The target was the bacterial large ribosomal subunit protein bL17. The structures and the changes in binding described here are a computational model's predictions; none of them was observed in an experiment.

Target sequence: MRHKHGYRKLNRTSSHRKALLKNLAIAIINEERIETTLPKAKTLRSYVEKLVTKARVGDFNAHRAIFQYLQDKEATKKLLNEIAPKFVGVNGGYTRVIKTRLRRGDASQMAFIEFVK

Starting binder sequence: DEEIEKKIQEVLDAIKKISESKDYESVKKDMEKVFEKVSEEFKDNKKAFELLKEAIEKLGLKNFSIGLGKDSKGNKVLFIHFKFPNGAFITFLQ

A model of the two together, with the target as the first chain:
Amino acid sequence: MRHKHGYRKLNRTSSHRKALLKNLAIAIINEERIETTLPKAKTLRSYVEKLVTKARVGDFNAHRAIFQYLQDKEATKKLLNEIAPKFVGVNGGYTRVIKTRLRRGDASQMAFIEFVK
Amino acid sequence: DEEIEKKIQEVLDAIKKISESKDYESVKKDMEKVFEKVSEEFKDNKKAFELLKEAIEKLGLKNFSIGLGKDSKGNKVLFIHFKFPNGAFITFLQ
């Protein structure tokens, strides 16, 4: 049975991963198109599309919850006021992931993630 | 006091006018004015903000909402939100 501080490792790893995902989400909201590794782009796609769906529904509490997730005023403003309104009436498919190049040094598969509108 | 009550009434009057309009751009413009006034005059005065919020709730409007949140640095963030009957919305935060 494992008692080797698994909770602490998971907690630190989870916090680091959460912060990375949040920063990537803020970046794509602000830039509307970013390049990252393919695995990060696929993970980010799922996360960002959930945010767009929540923003599109238009509840006050949902909009406040989006700010609680992002903790970034400018990114939240852009998501709520510029990005989400373009997708009213659309259920999913807000972003696309496009493979690009292999990164020099480690040959990681890179990809663009971008909003379709 | 009387100054705060007068400012609250001015905001309530503006909100009532907004709630009766169906023109998106007109509502957006008037919402911006209300947001600026509330942010400047109420956001940093907890007592005044709670009085304003209570007064807005007494209007019984289901399409207008106001609240506070915090950014990552702990600064207050004001939210206001309006929802049209057709599902369109306007949300301001700062």
């Amino acid at each position: 049975m494992r008692h080797k501080h698994g909770y602490r490792k998971l907690n630190r790893t989870s916090s680091h991963r959460k912060a990375l995902l949040k920063n990537l989400a803020i970046a794509i909201i602000n830039e509307e198109r970013i390049e990252t590794t393919l695995p990060k782009a696929k993970t980010l796609r799922s996360y960002v599309e959930k945010l767009v769906t929540k923003a599109r529904v238009g509840d006050f509490n949902a909009h406040r919850a989006i700010f609680q997730y992002l903790q970034d005023k400018e990114a939240t403003k852009k998501l709520l006021n510029e990005i989400a309104p373009k997708f009213v009436g659309v259920n999913g498919g807000y972003t696309r992931v496009i493979k690009t190049r292999l990164r020099r040094g480690d040959a990681s598969q890179m990809a663009f993630i971008e909003f379709v509108k | 006091d009387e100054e705060i009550e007068k400012k609250i009434q001015e905001v309530l009057d503006a909100i009532k006018k907004i709630s009766e309009s169906k023109d998106y751009e007109s509502v957006k413009k008037d919402m911006e004015k209300v947001f600026e006034k509330v942010s400047e005059e109420f956001k940093d005065n907890k007592k005044a903000f709670e009085l304003l919020k209570e007064a807005i709730e007494k209007l019984g409007l289901k399409n207008f909402s106001i609240g506070l949140g915090k950014d990552s640095k702990g600064n207050k963030v004001l939210f206001i939100h309006f929802k049209f009957p057709n599902g369109a919305f306007i949300t301001f935060l700062q």

## Step 1: Phe79Trp/Lys83Leu/Phe89Ser

Three substitutions were made in the starting binder. Phe79, in strand 2, packed against the target's Phe60, Arg64 and Phe67. Lys83, further along that strand, formed a side-chain hydrogen bond to the backbone of the target's Val57 and a salt bridge with its Asp59. Phe89, in strand 3, lay against the target's Arg56, Gly58 and His63.

Predicted affinity fell sharply, and the starting design remained the running best. The model could not place the variant reliably, so no new contacts can be described. Leucine cannot keep a salt bridge and serine has little surface to pack, which may have contributed, but the three effects cannot be separated.

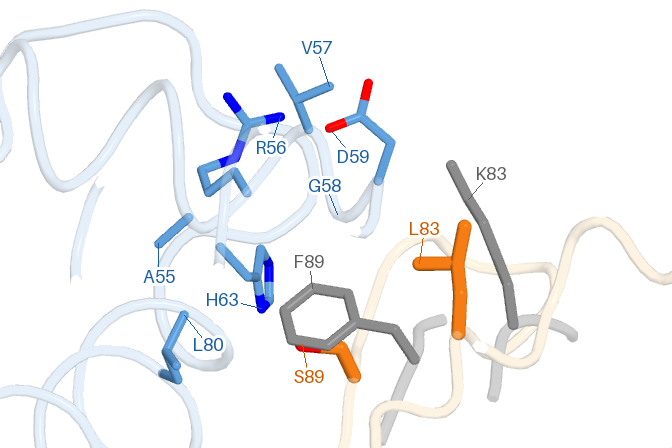
Close-up of Phe89Ser and Lys83Leu, with the old side chains in gray, the new ones in orange and target residues, including Val57, Gly58, Asp59 and His63, in blue. The close-ups each come from a single predicted structure, whose polar contacts are dashed; some don't hold up in repeat predictions, and the text doesn't count them.

## Step 2: Gln94Thr

This single substitution, again in the starting design, was at the chain's last residue, at the end of strand 3. Gln94 made only slight contact with the target's Lys73 and Lys77.

Computed binding went down by a large margin, and the running best was unchanged. The variant had no dependable predicted placement. Threonine is shorter than glutamine, but contacts as light as these do not explain so large a drop.

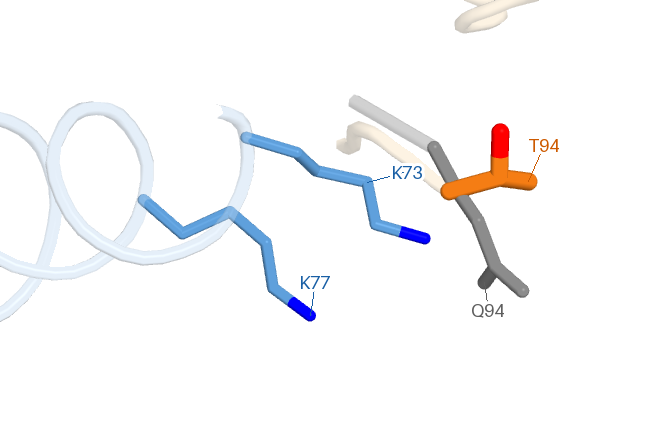
Close-up of Gln94Thr beside the target's Lys73 and Lys77.

## Step 3: Ser65Asp/Ile66Met/Phe89Ile

Two neighbors in strand 1 and one residue in strand 3 were changed together. Ser65 packed on the target's Phe60, which Ile66 only grazed. Phe89 covered the target's Arg56, Gly58 and His63.

The outcome was a steep fall in predicted affinity, so the starting design was kept. The model gave no trustworthy arrangement for the trio. One possible factor is the negative charge that aspartate brought to a spot facing an aromatic ring, though nothing here isolates it from the other two changes.

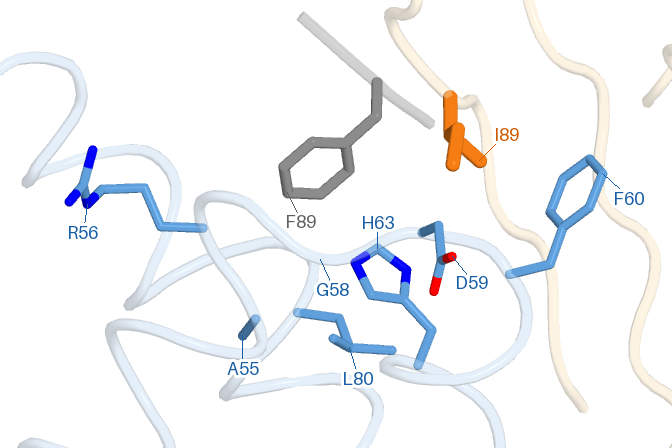
Close-up of Phe89Ile, with the target's Arg56, Gly58, Phe60, His63 and Leu80 among the residues drawn.

## Step 4: Ser65Tyr

Position 65 was now changed alone. In the running best, still the starting design, its small serine sat against the target's Phe60.

Computed binding dropped heavily, and the serine stayed. No reliable pose emerged from which to read tyrosine's contacts. Tyrosine is far larger than serine, so crowding near the target's Phe60 is a plausible cause, but only an inferred one.

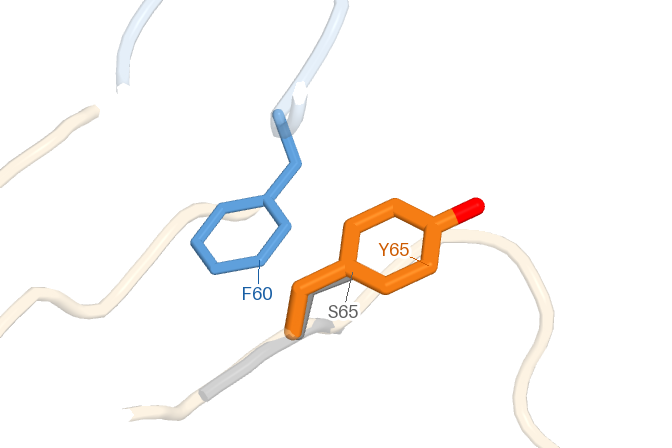
Close-up of Ser65Tyr near the target's Phe60, with the variant laid onto the earlier design's pose.

## Step 5: Phe79Tyr/Leu93Val/Gln94Lys

This combination touched strands 2 and 3. Phe79 packed on the target's Phe60, Arg64 and Phe67; Leu93 packed on its Phe67, Thr76 and Lys77; and Gln94 lightly met its Lys73 and Lys77.

Predicted affinity was again much lower, leaving the starting design in place. The model did not settle on a credible interface. Lysine at 94 would put a positive charge near two target lysines, so repulsion may have played a part, alongside whatever the other two substitutions did.

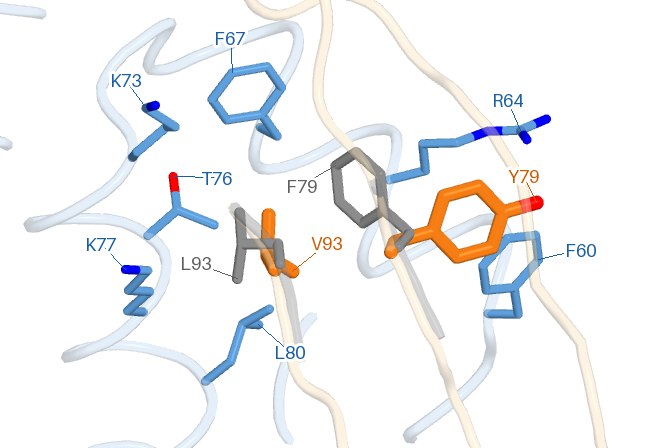
Close-up of Phe79Tyr and Leu93Val, laid onto the earlier design's pose, with the target's Phe60, Arg64, Phe67, Thr76 and Lys77 among the residues drawn.

## Step 6: Thr91Asn

Thr91 sits in strand 3 of the binder. In the starting design it hydrogen-bonded to the target's His63 and packed on its Leu80, a polar and a greasy contact from one small side chain.

With asparagine there, computed binding went down sharply, and threonine was retained. The new contacts could not be modelled with confidence. Asparagine is polar but lacks threonine's methyl group, so a poorer match to the target's Leu80 is one likely reason.

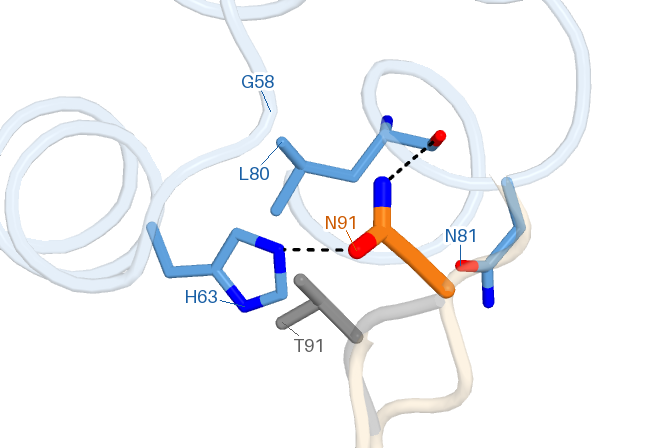
Close-up of Thr91Asn, with the target's Gly58, His63, Leu80 and Asn81 drawn.

## Step 7: Gly67Tyr

Gly67 lies in strand 1. Having no side chain, it made only faint contact with the target's Phe60 and Arg64 in the starting design.

Predicted affinity rose plainly, and the Tyr67 variant became the running best. Tyr67 packed on the target's Phe60 and Arg64 and hydrogen-bonded to its Gln68. Elsewhere, the backbones of the binder's Ser72 and the target's Gln71 were hydrogen-bonded, while Phe79 gained packing on the target's His63 and lost it on Phe67. The likely reason is that a large aromatic side chain with a polar end filled a place where glycine offered almost nothing.

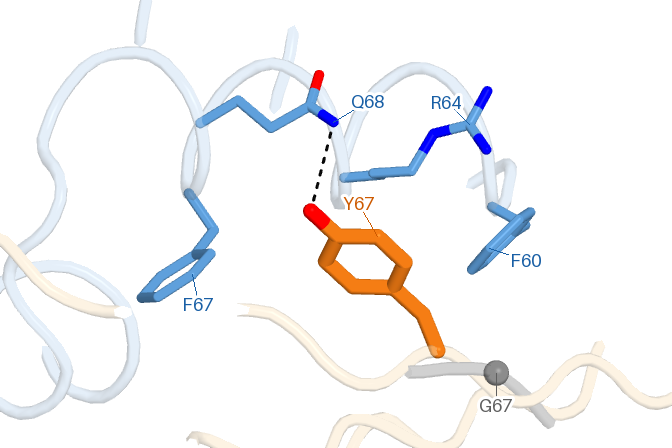
Close-up of Gly67Tyr, with the target's Phe60, Arg64, Phe67 and Gln68 drawn.

## Step 8: Gly69Glu/Leu93Val/Gln94Val

These substitutions were added to the Tyr67 design. Gly69, in strand 1, brushed the target's Phe67. Leu93 packed on its Lys73, Thr76 and Lys77, and Gln94 touched Lys73 lightly.

Computed binding fell a long way, so none of the three was carried forward. Glu69 did form a salt bridge with the target's Arg64, packed on its Phe67 and hydrogen-bonded to its Gln68, and the binder's Glu32 paired with the target's Lys77. However, Tyr67 lost its own hydrogen bond to Gln68, and Val93 kept only weak contact with Lys73 and Lys77. Valine's smaller side chain may account for that thinner packing; the share of each substitution in the overall result is unknown.

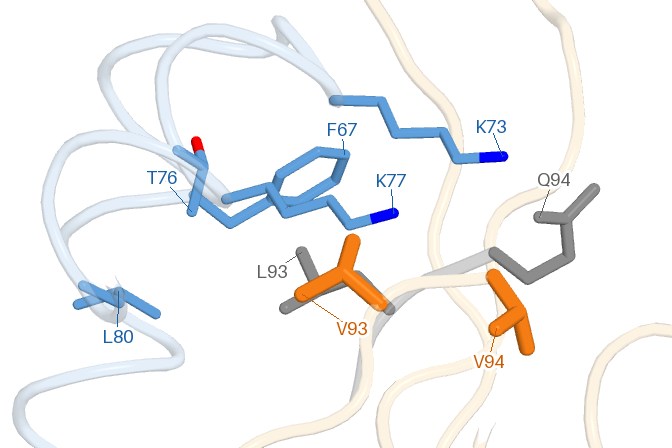
Close-up of Leu93Val and Gln94Val, with the target's Phe67, Lys73, Thr76, Lys77 and Leu80 drawn.

## Step 9: Lys70Val/Phe79Leu/Leu93Ile

The Tyr67 design was the parent again. Lys70, in strand 1, only skimmed the target's Phe67. Phe79 packed on the target's Phe60, His63 and Arg64, and Leu93 on its Lys73, Thr76 and Lys77.

Predicted affinity improved, and all three substitutions joined Tyr67 in the running best. Val70 still made only light contact with Phe67, and Ile93 kept the same three partners as leucine. Leu79 shifted to packing on Phe67. The binder's Asp71 also came to pack on Phe67, and Ser72's side chain gained a hydrogen bond to the backbone of the target's Gln71. The contacts do not show which substitution mattered most.

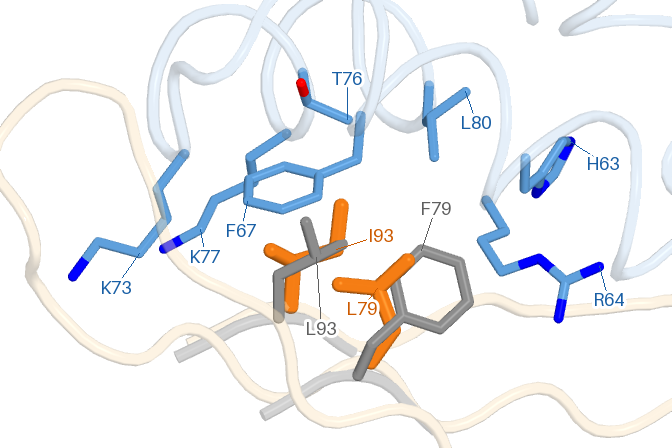
Close-up of Leu93Ile and Phe79Leu, with the target's His63, Arg64, Phe67, Lys73, Thr76 and Lys77 among the residues drawn.

## Step 10: Ser72Ala/His81Gln/Phe89His

In the updated running best, the loop residue Ser72 hydrogen-bonded to the backbone of the target's Gln71 through both its backbone and its side chain. His81, in strand 2, made a side-chain hydrogen bond to the backbone of the target's Gly58 and packed on Asp59 and Phe60. Phe89 packed on the target's Gly58 and His63.

The result was a severe drop in computed binding, and the running best stood. Ala72 kept only the backbone hydrogen bond, Gln81 only the packing on Phe60, and His89 little more than a touch on Gly58. Lost polar and aromatic contacts probably contributed together, with no way to rank them.

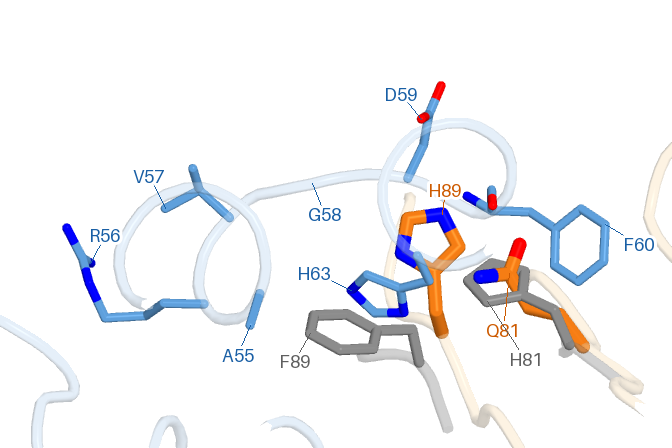
Close-up of His81Gln and Phe89His, with the target's Val57, Gly58, Asp59, Phe60 and His63 among the residues drawn.

## Step 11: Val77Ala/Leu79Ile/Thr91Trp

Val77 and Leu79 are in strand 2, Thr91 in strand 3. In the running best, Val77 packed on the target's Phe67 and Lys73, Leu79 packed on Phe67, and Thr91 hydrogen-bonded to His63 while resting on Leu80.

Predicted affinity collapsed, so all three original residues were kept. With no reliable placement, the replacement contacts are unknown. Tryptophan is much bulkier than threonine and alanine smaller than valine, so a disturbed fit is plausible, but the data do not single out one position.

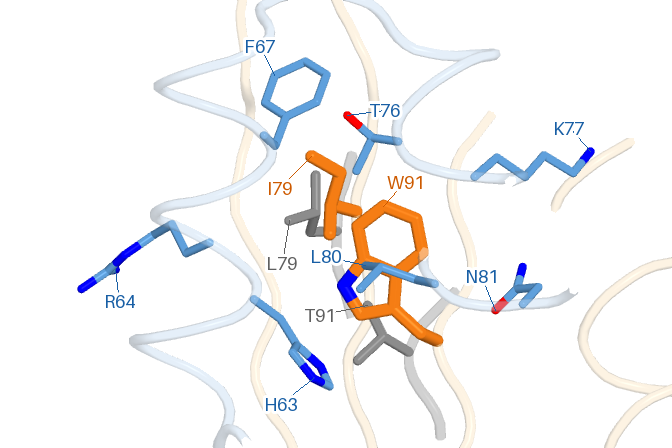
Close-up of Thr91Trp and Leu79Ile, with the target's His63, Phe67, Thr76, Lys77 and Leu80 among the residues drawn.

## Step 12: His81Asn

Here His81 was substituted by itself. Its side chain hydrogen-bonded to the backbone of the target's Gly58 and packed on the neighboring Asp59 and Phe60.

Computed binding went down greatly, and histidine remained. Asn81 still packed on the target's Phe60 but lost both the hydrogen bond to Gly58 and the contact with Asp59. Asparagine is smaller than histidine and has no ring, which probably left this part of the target less well held.

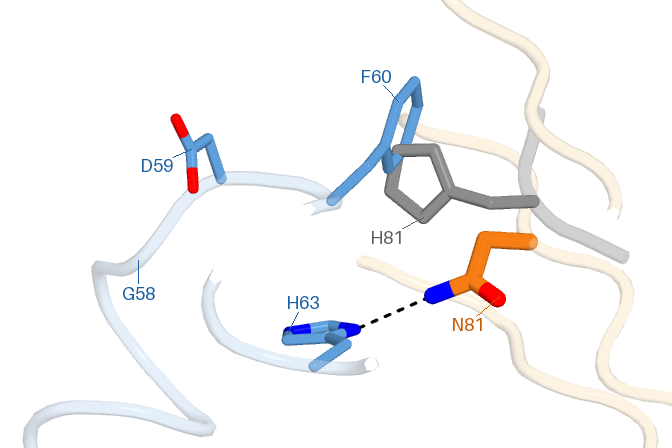
Close-up of His81Asn, with the target's Gly58, Asp59, Phe60 and His63 drawn.

## Step 13: Phe89Ile

Phe89 was also tested alone against the running best, where it packed on the target's Gly58 and His63.

Predicted affinity was essentially level, and the substitution was not adopted. Ile89 held on to Gly58 but gave up His63, while the binder's His81 gained a side-chain hydrogen bond to the backbone of the target's Phe60. That new bond may have offset the lost packing. An aromatic ring therefore did not appear essential at 89.

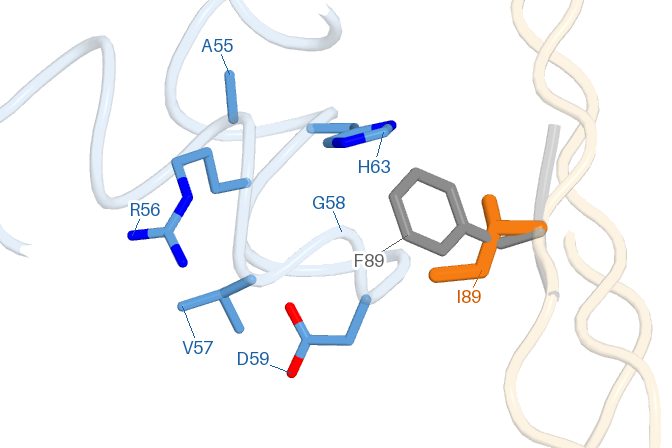
Close-up of Phe89Ile, with the target's Arg56, Gly58, Asp59 and His63 among the residues drawn.

## Step 14: Val70Lys/Ile93Leu/Gln94Asn

Two of these substitutions restored residues of the starting design, at 70 and 93. In the running best, Val70 lightly touched the target's Phe67, Ile93 packed on Lys73, Thr76 and Lys77, and Gln94 made faint contact with Lys73.

Computed binding went up, and the set was adopted; the running best now differed from the starting design by Tyr67, Leu79 and Asn94. Lys70 and Asn94 touched the target as lightly as their predecessors. Leu93 packed on the target's Phe67, Thr76 and Lys77, and Thr91 gained packing on His63. Asp71 lost its packing on Phe67, and Ser72 its side-chain hydrogen bond to Gln71. Leucine's reach to the aromatic Phe67 may have helped, but the gain belongs to the set.

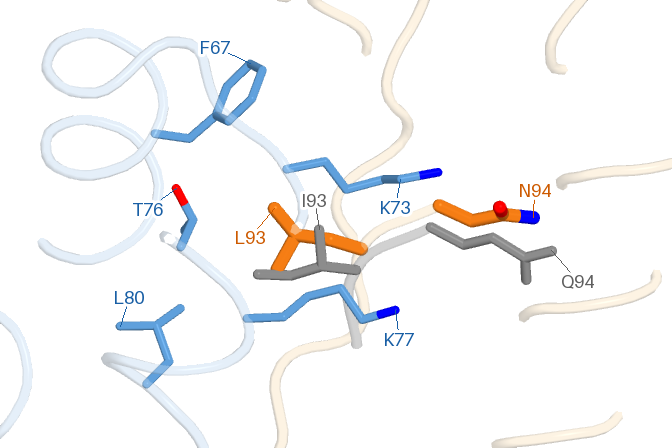
Close-up of Ile93Leu and Gln94Asn, with the target's Phe67, Lys73, Thr76, Lys77 and Leu80 drawn.

## Step 15: Tyr67Met/Asp71Pro/Leu93Phe

Tyr67 now packed on the target's Phe60, Arg64, Phe67 and Gln68 and hydrogen-bonded to Gln68. Asp71, at the end of strand 1, lightly touched Phe67 and Gln71, and Leu93 packed on Phe67, Thr76 and Lys77.

Predicted affinity fell drastically, and the running best was retained. The model offered no pose worth interpreting. Methionine has neither tyrosine's ring nor its hydroxyl, so it probably could not replace all of those contacts; the proline and phenylalanine may have done harm as well.

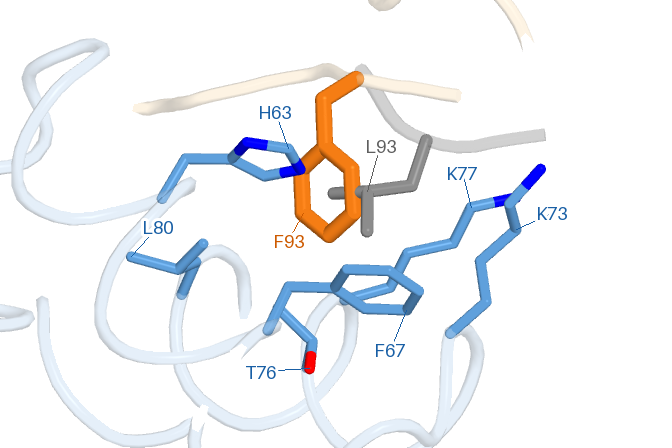
Close-up of Leu93Phe, with the target's His63, Phe67, Lys73, Thr76, Lys77 and Leu80 drawn.

## Step 16: Ser65Gln/Asp71Thr/Phe89Gly

In the running best, Ser65 packed on the target's Phe60, Asp71 grazed Phe67 and Gln71, and Phe89 packed on Gly58 and His63.

Computed binding was plainly lower, though not among the heaviest losses, and the substitutions were dropped. Gln65 still packed on Phe60, and Thr71 added a light touch on Lys73. Gly89 kept only traces of contact with Gly58 and His63, and Thr91 no longer packed on His63. The binder's Lys83 gained a salt bridge with the target's Asp59. Glycine's missing side chain is a likely contributor to the decline.

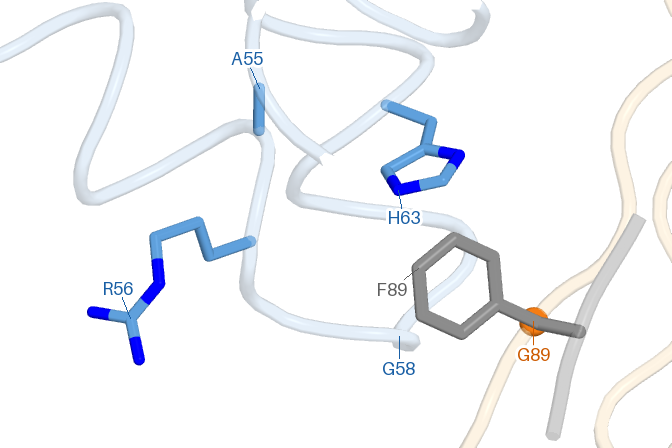
Close-up of Phe89Gly, with the target's Ala55, Arg56, Gly58 and His63 drawn.

## Step 17: Leu79Gly/Phe89Trp/Leu93Ala

All three substitutions fell on nonpolar contact residues of the running best. Leu79 packed on the target's Phe60, Phe89 on Gly58 and His63, and Leu93 on Phe67, Thr76 and Lys77.

Predicted affinity was far lower, and the running best held. No dependable interface was modelled. Glycine and alanine remove most of the nonpolar surface that leucine supplies, a probable weakness, while the effect of the larger tryptophan cannot be judged separately.

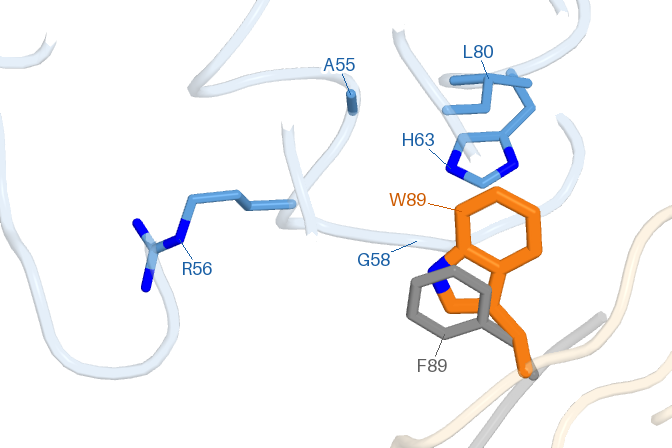
Close-up of Phe89Trp, laid onto the earlier design's pose, with the target's Arg56, Gly58, His63 and Leu80 among the residues drawn.

## Step 18: Ser65Gly/Asp71Gln/Leu93Asn

The parent was unchanged: Ser65 packed on the target's Phe60, Asp71 lightly met Phe67 and Gln71, and Leu93 covered Phe67, Thr76 and Lys77.

Computed binding decreased by a wide margin, and none of the three was kept. Gly65 barely reached Phe60, Gln71 touched only the target's Gln71, and Asn93 lost Thr76. The backbone hydrogen bond between the binder's Ser72 and the target's Gln71 vanished, as did Val77's packing on Lys73 and Thr91's on His63. Leu79 gained packing on Phe67, and Lys83 gained a side-chain hydrogen bond to the backbone of Val57 and packing on Gly58. Polar asparagine is a poorer match than leucine for a nonpolar contact, which may be part of the cause.

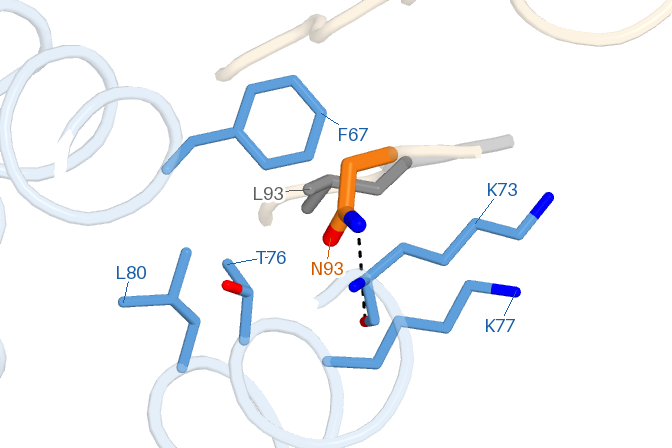
Close-up of Leu93Asn, with the target's Phe67, Lys73, Thr76, Lys77 and Leu80 drawn.

## Step 19: Leu79Met

Leu79, in strand 2, packed on the target's Phe60 in the running best, and it was the only residue changed.

Predicted affinity barely moved, and leucine was kept. Met79 packed on the target's Phe60, His63 and Arg64, but Thr91 lost its packing on His63. Both side chains are nonpolar and similar in size, which fits the near-equal result.

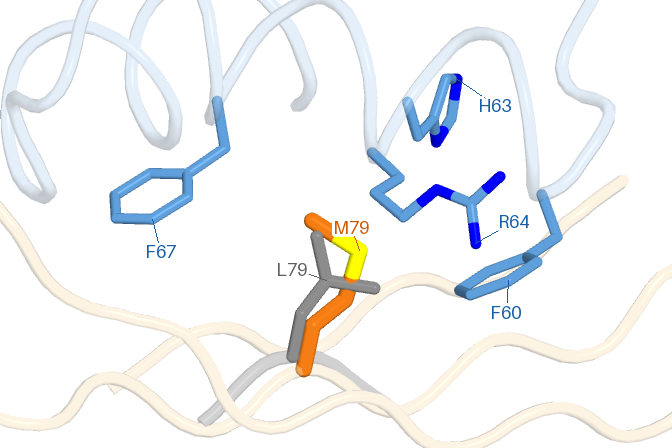
Close-up of Leu79Met, with the target's Phe60, His63, Arg64 and Phe67 drawn.

## The final design and what the target favors

The best design overall was the one adopted in step 14. It carries Gly67Tyr, Phe79Leu and Gln94Asn relative to the starting binder, and its predicted affinity is far higher.

Final binder sequence: DEEIEKKIQEVLDAIKKISESKDYESVKKDMEKVFEKVSEEFKDNKKAFELLKEAIEKLGLKNFSIYLGKDSKGNKVLLIHFKFPNGAFITFLN

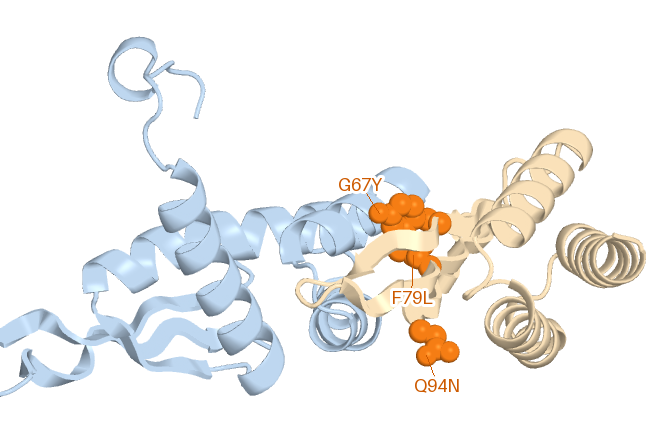
The whole final complex, with the target in pale blue, the binder in pale orange and the side chains that differ from the start as orange spheres.

The predictions favor a three-stranded face that lays nonpolar side chains along the target's Phe60, His63, Arg64 and Phe67, with a few well-placed hydrogen bonds. Position 67 gave the clearest single gain. It favors tyrosine, which packs on the helix and bonds to the target's Gln68.

Position 79 calls for a nonpolar side chain, with leucine and methionine nearly equal. At 93, leucine or isoleucine appeared in improved designs, while valine, phenylalanine, alanine and asparagine appeared only in combinations that lost. Valine at 77 also packs on Phe67, and its one replacement, alanine, was tested only in a losing group.

Position 81 favors histidine, which reaches the backbone of the target's Gly58; asparagine alone cost much, and glutamine was in a losing group. Threonine at 91 suits the pairing of His63 with Leu80, and asparagine was a poor substitute. At 65, serine is the safest choice: tyrosine alone was costly, and aspartate, glutamine and glycine all came in losing sets. Position 89 is more forgiving, since isoleucine matched phenylalanine, but glycine, serine, histidine and tryptophan occurred only in losing combinations.

At the edge, position 94 accepted asparagine as part of an improving set, yet threonine alone was heavily penalized for reasons the contacts do not reveal. Lysine there is best avoided near the target's Lys73 and Lys77, though that rests on a combined test. Finally, a new salt bridge is no guarantee of a gain: Glu69 formed one with Arg64 in a set that still lost badly.